# Reworking a Nanobody Interface on MarA, One Variant at a Time

The target is MarA from *Rapidithrix thailandica*, and the site considered here poses a mixed chemical problem. Greasy side chains from helices, strands and loops form an uneven surface, interrupted by amides, hydroxyls and charged groups. A binder must cover the greasy parts without stranding the polar ones. The binder is a nanobody, which meets the target mainly through three loops, CDR1, CDR2 and CDR3. The structures and binding outcomes below all come from computation; none was measured in a laboratory.

Both chains are numbered sequentially from their first residue, so the nanobody numbers do not follow an antibody scheme.

Target sequence: MSELVTSTTLLDETYVEIFIDSENKVIVARWKGFLKSDQMEKGMNTLINNISKKGITKHLSDHTELKVLSSDLQKRLVEDGLPAFERVGITKLAVKTADDIFAVATVEKVNNTTQIGKMTIKSFNTDQQCLDWLNE

Starting nanobody: QVQLVESGGGLVQPGGSLRLSCVASGFTDRLYMMNWFRQAPGKEREFVAGVNMLFGLTYYADSVKGRFTVSRDDAKNTVYLQMNSLKPEDTGVYYCKRDRFLTDDTLWGQGTQVTVSS

This is the structural model for those sequences.
């Protein structure tokens, strides 16, 4: 099983690392810490611009080290950000979360799928789970 | 049809703990926030804590940070509010509320009473 490999770093800040893995054909964002509005906007703009210009269809959004995102920013990300991903060509979005309340045996029995236009969204706990689904 | 049912309220002494449950049924996706509100006698409902069901991120009112924790068990379609170090000012009816994204649909539970009293 292959691991994520950084082929091209697009942004590397204290609040987000964004890179492309050319082998898996995925753009990855690892969000960190206490995210502010301008930081979210810079990360989102970096993602949208590179997805559009490079024809990328698969995105991994890692939230496992994200500490604070206000409810207003979360609403903006879902209501403005996710449709923007779909519009620029993302068809699969894997959300990586820290989920210490899930029993492994019950995860597959919970409805984990969200659809926005042509984009399918699923949540997982590890990079490998995300990649396995993104590569299906 | 979707429903929210709260439980776990009761009478507790100051410094005590309670865990509230909000059981959701009829939900087909994760495009919502699940929020806890409370209403003290003679006051407006106020936000307490919540979770973004898509991202799994929690958030809290300043008055409860460090004392209350939101968690969830997706297999049971349940969101929990663990309340520790309870104070008399935490007394009120606690409601769970679903705030959907992309639409203005909201849904409230019927509430569960929490009373913190010596």
């Amino acid at each position: 099983m292959s691991e994520l490999v950084t082929s091209t770093t697009l942004l590397d800040e204290t609040y987000v690392e964004i890179f492309i893995d050319s082998e898996n054909k995925v753009i990855v964002a690892r969000w960190k810490g206490f995210l502010k509005s301008d930081q979210m906007e810079k990360g989102m703009n970096t993602l949208i611009n590179n997805i559009s210009k490079k024809g990328i269809t698969k995105h991994l959004s890692d939230h496992t080290e994200l500490k604070v995102l206000s409810s207003d920013l979360q609403k903006r990300l879902v209501e403005d950000g996710l449709p923007a991903f779909e519009r620029v060509g993302i068809t699969k979005l894997a959300v990586k979360t820290a989920d210490d309340i899930f029993a492994v045996a019950t995860v597959e029995k919970v409805n984990n799928t969200t659809q926005i236009g042509k984009m399918t969204i699923k949540s997982f706990n590890t990079d490998q789970q995300c990649l396995d689904w993104l590569n299906e | 049809q979707v429903q929210l049912v709260e439980s776990g309220g009761g009478l507790v002494q100051p410094g005590g703990s309670l865990r509230l449950s909000c059981v959701a049924s009829g939900f087909t996706d994760r495009l919502y926030m699940m929020n806890w509100f409370r209403q003290a006698p003679g006051k407006e409902r106020e936000f307490v804590a919540g979770v973004n069901m898509l991202f799994g991120l929690t958030y809290y009112a300043d008055s409860v940070k460090g004392r209350f924790t939101v968690s969830r068990d997706d297999a049971k379609n349940t969101v929990y509010l663990q309340m520790n170090s309870l104070k008399p000012e935490d007394t009120g009816v606690y409601y769970c509320k679903r705030d959907r994204f992309l639409t203005d649909d909201t849904l409230w539970g019927q509430g569960t009473q929490v009373t913190v009293s010596s």

In the starting model, CDR1 placed Leu31 on the target's Thr114, and Met33 on Ser71 and Gln74. In CDR2, Asn52 hydrogen-bonded to Gln74, Leu54 and Phe55 covered a greasy patch around Val78, and Leu57 lay on Leu66 and Leu69. In CDR3, Phe101 covered Lys75, Val78 and Glu79, while Leu102 made a backbone hydrogen bond to Glu79. Each variant below is compared with the running best, which at first is this design.

## 1. R30S/L31R/L102K

When R30S, L31R and L102K were introduced together, the predicted complex was far weaker, so the starting design was kept. Before the change, the binder's Arg30 made only marginal contact near Asn111, Leu31 packed against Thr114, and Leu102 both packed against Glu79 and bonded to it through its backbone. The model could not place the variant reliably, so its new contacts cannot be read. One plausible inference is that charged side chains at 31 and 102 were poor replacements for greasy ones, though the three effects cannot be separated.

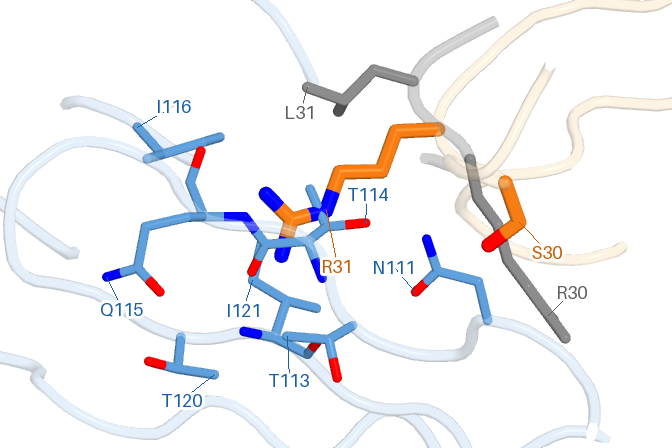
Close-up of R30S and L31R, with the variant laid onto the earlier design's pose: old side chains gray, new ones orange, and target residues, including Asn111, Thr114 and Ile116, blue. Each close-up shows one of several predicted models, with close polar atoms joined by dashes; a bond that most other predictions lack is treated as absent in the text.

## 2. L57Y

The predicted effect of L57Y on binding, judged against the running best, was a reduction, and the substitution was dropped. Leu57, in CDR2, had packed against the target's Leu66, Leu69 and Gln74. With tyrosine there, no dependable pose emerged. Tyrosine is larger than leucine and carries a hydroxyl, so it may have suited this greasy contact less well.

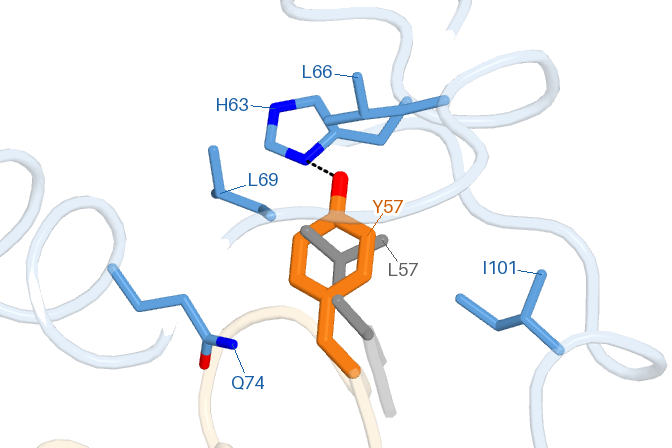
Close-up of L57Y beside the target's His63, Leu66, Leu69, Gln74 and Ile101.

## 3. F101W

With F101W, the binder was predicted to rank far below the running best, which therefore stood. Phe101, in CDR3, had covered Lys75, Val78 and Glu79 on the target. Tryptophan is also aromatic but bulkier, and the model lost confidence in the placement. The extra size is a likely culprit, although without a trustworthy pose no specific clash can be named.

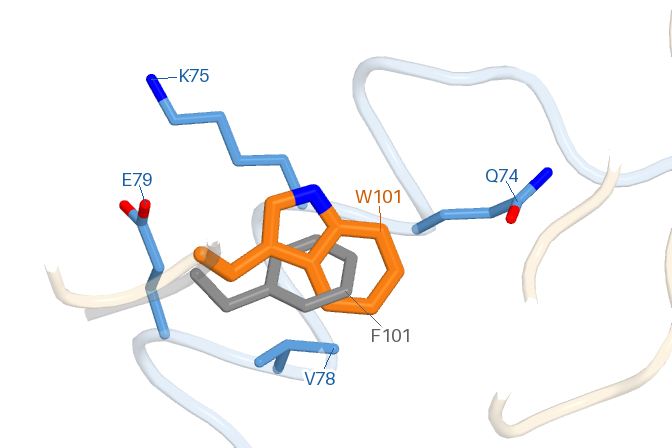
Close-up of F101W beside the target's Gln74, Lys75, Val78 and Glu79.

## 4. T58P

The T58P variant was predicted to associate far more readily than the running best, and it became the new running best. Thr58, in CDR2, had no steady contact with the target, and Pro58 only grazed Gln74. Direct contact therefore does not explain the size of the gain. Proline restricts the backbone, so it may have helped hold CDR2 in a favorable shape, but that is an inference.

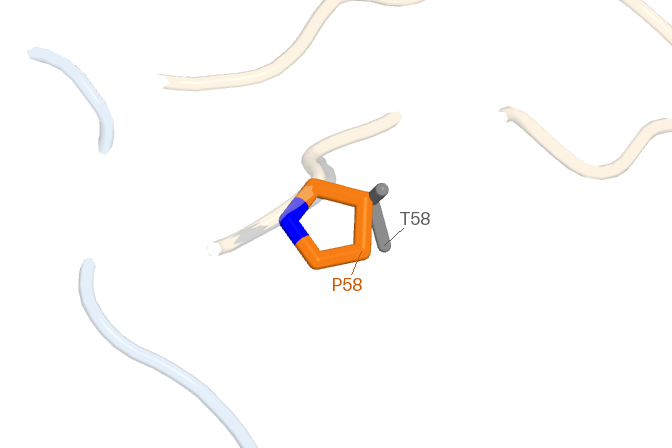
Close-up of T58P in CDR2, where no target residue lies close enough to be drawn.

## 5. F27W/L31T/N52H

The bottom line on F27W/L31T/N52H was much poorer predicted binding, and the T58P design remained the running best. Phe27 had only brushed Asn111 of the target, whereas Leu31 packed on Thr114 and Asn52 both packed on Gln74 and hydrogen-bonded to it. No reliable pose was found for the variant. Threonine offers less greasy surface than leucine, which may have cost contact at 31, but the other two substitutions may share the blame.

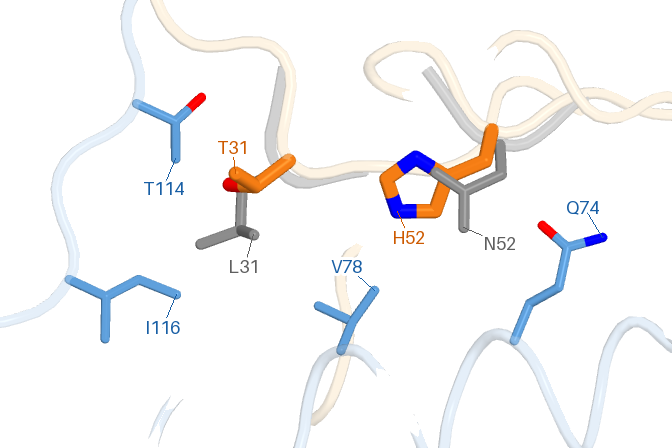
Close-up of L31T and N52H, with the variant laid onto the earlier design's pose, near the target's Gln74, Val78, Thr114 and Ile116.

## 6. F27W/R30V/F101Y

Given F27W/R30V/F101Y, the model would expect binding that is greatly diminished, and the running best was unchanged. In that design, Arg30 used its side chain to hydrogen-bond to the backbone of the target's Asn111, packed on Asn112, and bonded to Thr114 through its own backbone. Phe101 still covered Lys75, Val78 and Glu79. The variant's pose was too uncertain to interpret. Valine cannot make arginine's side-chain hydrogen bond, a plausible part of the loss, but the trial does not isolate it from the changes at 27 and 101.

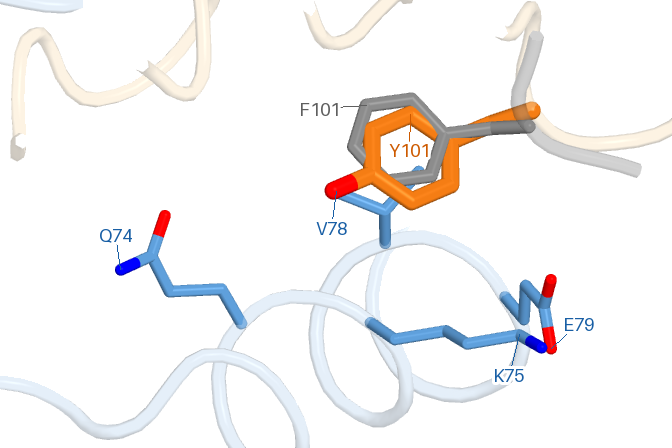
Close-up of F101Y beside the target's Gln74, Lys75, Val78 and Glu79.

## 7. R30T/M33T/N52T

When R30T, M33T and N52T were introduced, the complex was predicted to be far weaker, and they were not carried forward. The three original residues had formed a polar and packing network: Arg30 with Asn111, Asn112 and Thr114; Met33 with Ser71 and Gln74; and Asn52 with Gln74. Again the model settled on no convincing arrangement. All three threonines are smaller than the residues they replaced, so lost reach is a reasonable explanation for the group, not for any one member.

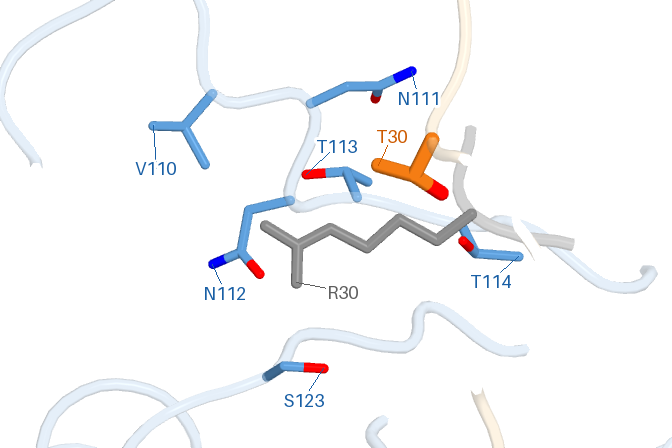
Close-up of R30T, with the variant laid onto the earlier design's pose, near the target's Asn111, Asn112, Thr114 and Ser123.

## 8. T28V

The predicted effect of T28V, judged against the running best, was about neutral, and the existing design was retained. Thr28, in CDR1, had made a backbone hydrogen bond to the target's Asn111. Val28 lost it and merely grazed Thr113, while the binder's Arg30 gained a hydrogen bond to Ser123. The new bond may have offset the old one.

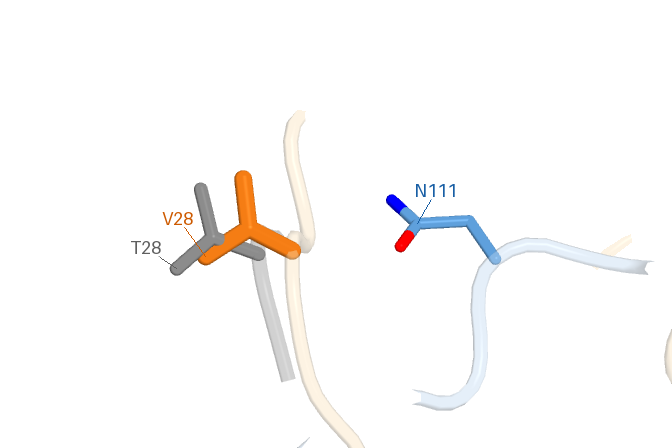
Close-up of T28V beside the target's Asn111.

## 9. L102F

With L102F, the binder was predicted to rank above the running best, and the substitution was carried forward. Leu102 had touched only Glu79. Phe102 kept the backbone hydrogen bond to that residue and also packed on Val78, Pro83 and Ile116. The larger aromatic ring probably helped by covering more of the target's greasy surface.

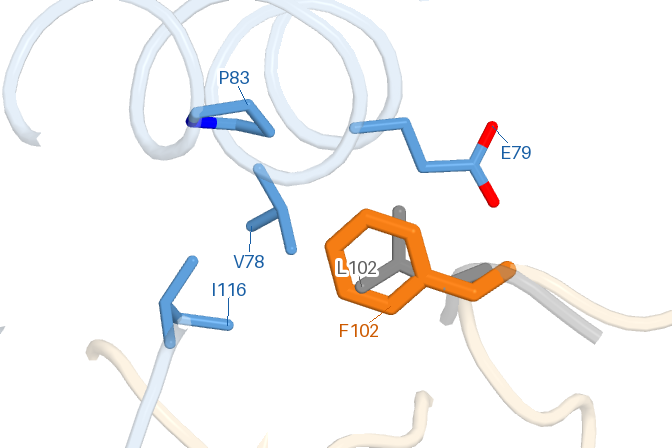
Close-up of L102F beside the target's Val78, Glu79, Pro83 and Ile116.

## 10. G26I/L54I/F55L

The variant carrying G26I, L54I and F55L was predicted to associate more readily than the running best, and all three substitutions were kept. Position 26 lost a backbone hydrogen bond to Glu108 and gained no steady contact. In CDR2, Ile54 touched Val78 and Ile121 as well as Thr114, which Leu54 had already met. Leu55 stayed on His63, Leu77 and Val78, and added packing on Gln74 and a backbone hydrogen bond to His63. Elsewhere, Phe27 and Arg30 gained contacts while Asn52 lost its packing on Gln74. Better greasy coverage by CDR2 is the likeliest reason, but the trial cannot apportion credit.

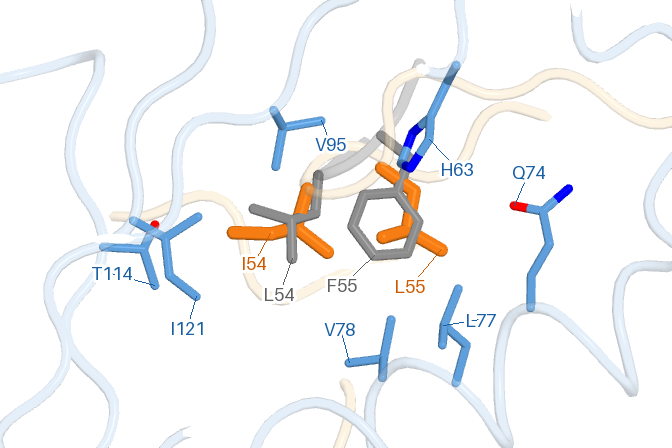
Close-up of L54I and F55L beside the target's His63, Leu77, Val78, Thr114 and Ile121.

## 11. N52I

The bottom line on N52I was far poorer predicted binding, so Asn52 stayed. Asn52 had hydrogen-bonded to the target's Gln74; Ile52 packed on that residue instead. Ile54 shifted from Val78 toward Leu82, and Met33 lost Ser71. Because only one residue was changed, the loss can be assigned to it. Isoleucine probably left the polar Gln74 without a suitable partner.

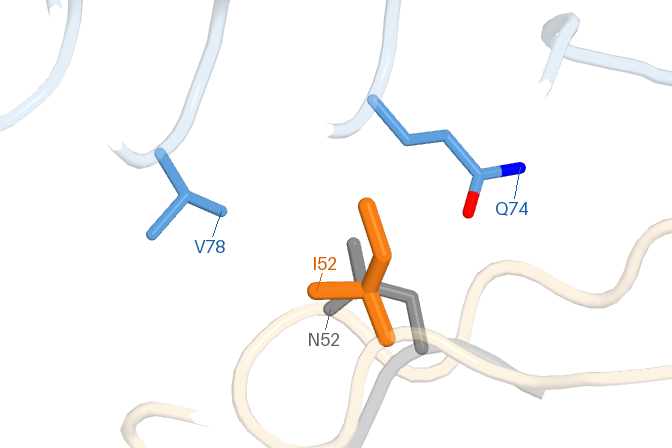
Close-up of N52I beside the target's Gln74 and Val78.

## 12. R30A/L55M/L57I

Given R30A/L55M/L57I, the model would expect binding that is diminished, and the running best was left as it was. Ala30 kept the backbone hydrogen bond to the target's Thr114 but lost Arg30's packing on Phe102 and its contacts with Asn112. Met55 no longer touched Gln74 or Val78. Ile57 kept all of Leu57's packing and gained a backbone hydrogen bond to Gln74. The shorter alanine side chain may explain part of the decline, but the substitutions were not tested separately.

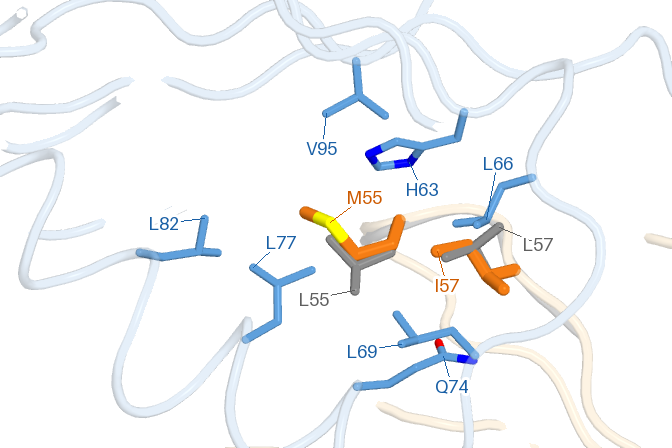
Close-up of L55M and L57I beside the target's His63, Leu66, Leu69, Gln74 and Leu77.

## 13. L31Y

When L31Y was introduced, the complex was predicted to be far weaker, and Leu31 was retained. Leu31 had packed on Thr114 and Ile116 of the target. Tyr31 found no steady partner, and the whole binder settled differently, with Phe27, Arg30 and Ile54 each losing a contact. The bulkier, more polar side chain probably did not fit where leucine had.

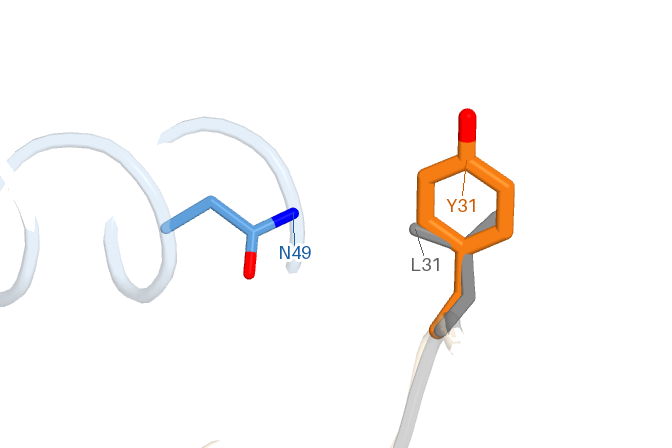
Close-up of L31Y, with the old binder laid onto the new pose, near the target's Asn49.

## 14. N52L/M53L/F101L

The predicted effect of N52L/M53L/F101L, judged against the running best, was a large reduction, and none of the three was kept. Leu52 replaced the hydrogen bond to Gln74 with packing on Gln74 and Val78. Leu53 lost Met53's contact with the target's Phe102. Leu101 touched the same three residues as Phe101. The lost polar bond at 52 is a plausible contributor, in line with N52I, but this trial alone cannot prove it.

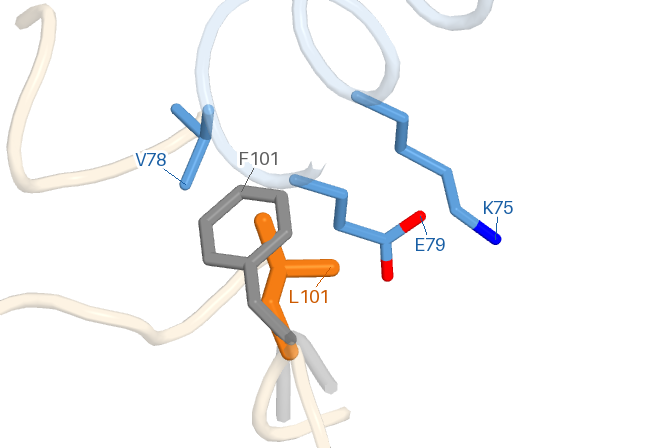
Close-up of F101L beside the target's Lys75, Val78 and Glu79.

## 15. M53L

With M53L, the binder was predicted to rank about level with the running best, which was retained. Leu53 packed on the target's Phe102 just as Met53 had. Val51 gained contact with Phe102, while Phe27 lost Asn111. Both side chains are greasy and of similar size, which probably explains the tolerance.

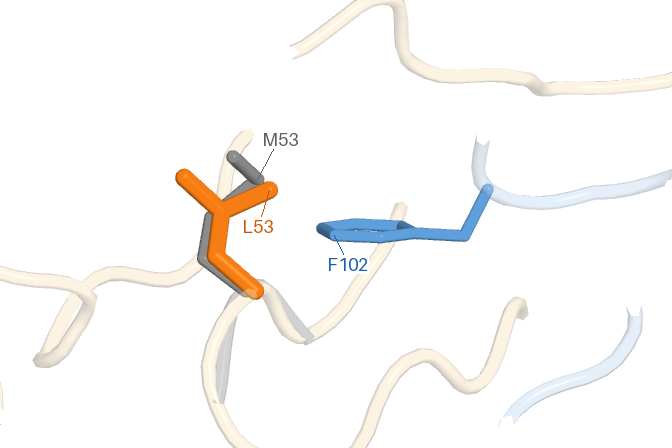
Close-up of M53L beside the target's Phe102.

## The final design

The overall best is the design reached with G26I/L54I/F55L, which also carries T58P and L102F. It was predicted to bind far better than the starting nanobody.

Final nanobody: QVQLVESGGGLVQPGGSLRLSCVASIFTDRLYMMNWFRQAPGKEREFVAGVNMILGLPYYADSVKGRFTVSRDDAKNTVYLQMNSLKPEDTGVYYCKRDRFFTDDTLWGQGTQVTVSS

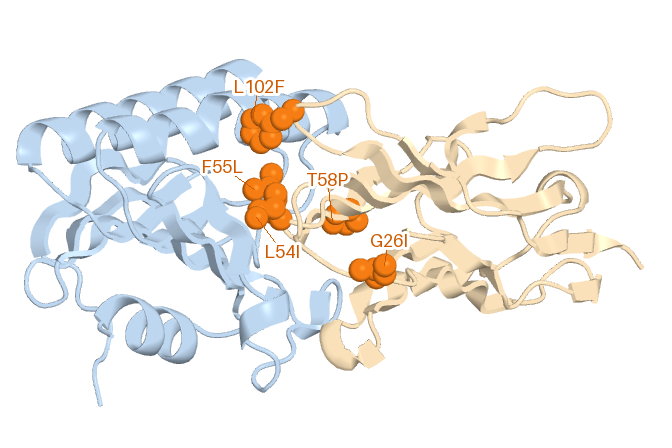
The whole final complex, with the target pale blue, the binder pale orange, and the side chains that differ from the start shown as orange spheres.

## What this target wants from a binder

The predictions favor greasy side chains of the right size in the middle of the interface. Position 31 wants leucine: tyrosine alone failed there, and arginine and threonine appeared only in losing combinations. Leucine also suits 57, where tyrosine did worse; isoleucine kept the contacts but was tested only in a losing group. Isoleucine at 54 and leucine at 55 arrived together in a winning group, so their separate value is unknown.

In CDR3, the predictions favor phenylalanine at both 101 and 102. Tryptophan at 101 was clearly unfavorable, while tyrosine and leucine there were never tested alone. At 102, phenylalanine outdid leucine by reaching more of the target.

Polar needs matter too. Asparagine at 52 answers the target's Gln74, and a greasy replacement is best avoided. Arginine at 30 reaches Asn112 and Thr114, and every variant lacking it fared worse, though always alongside other changes. Proline at 58 is strongly favored, for reasons the contacts do not show. Positions 28 and 53 tolerated the single changes tried, so they seem less critical.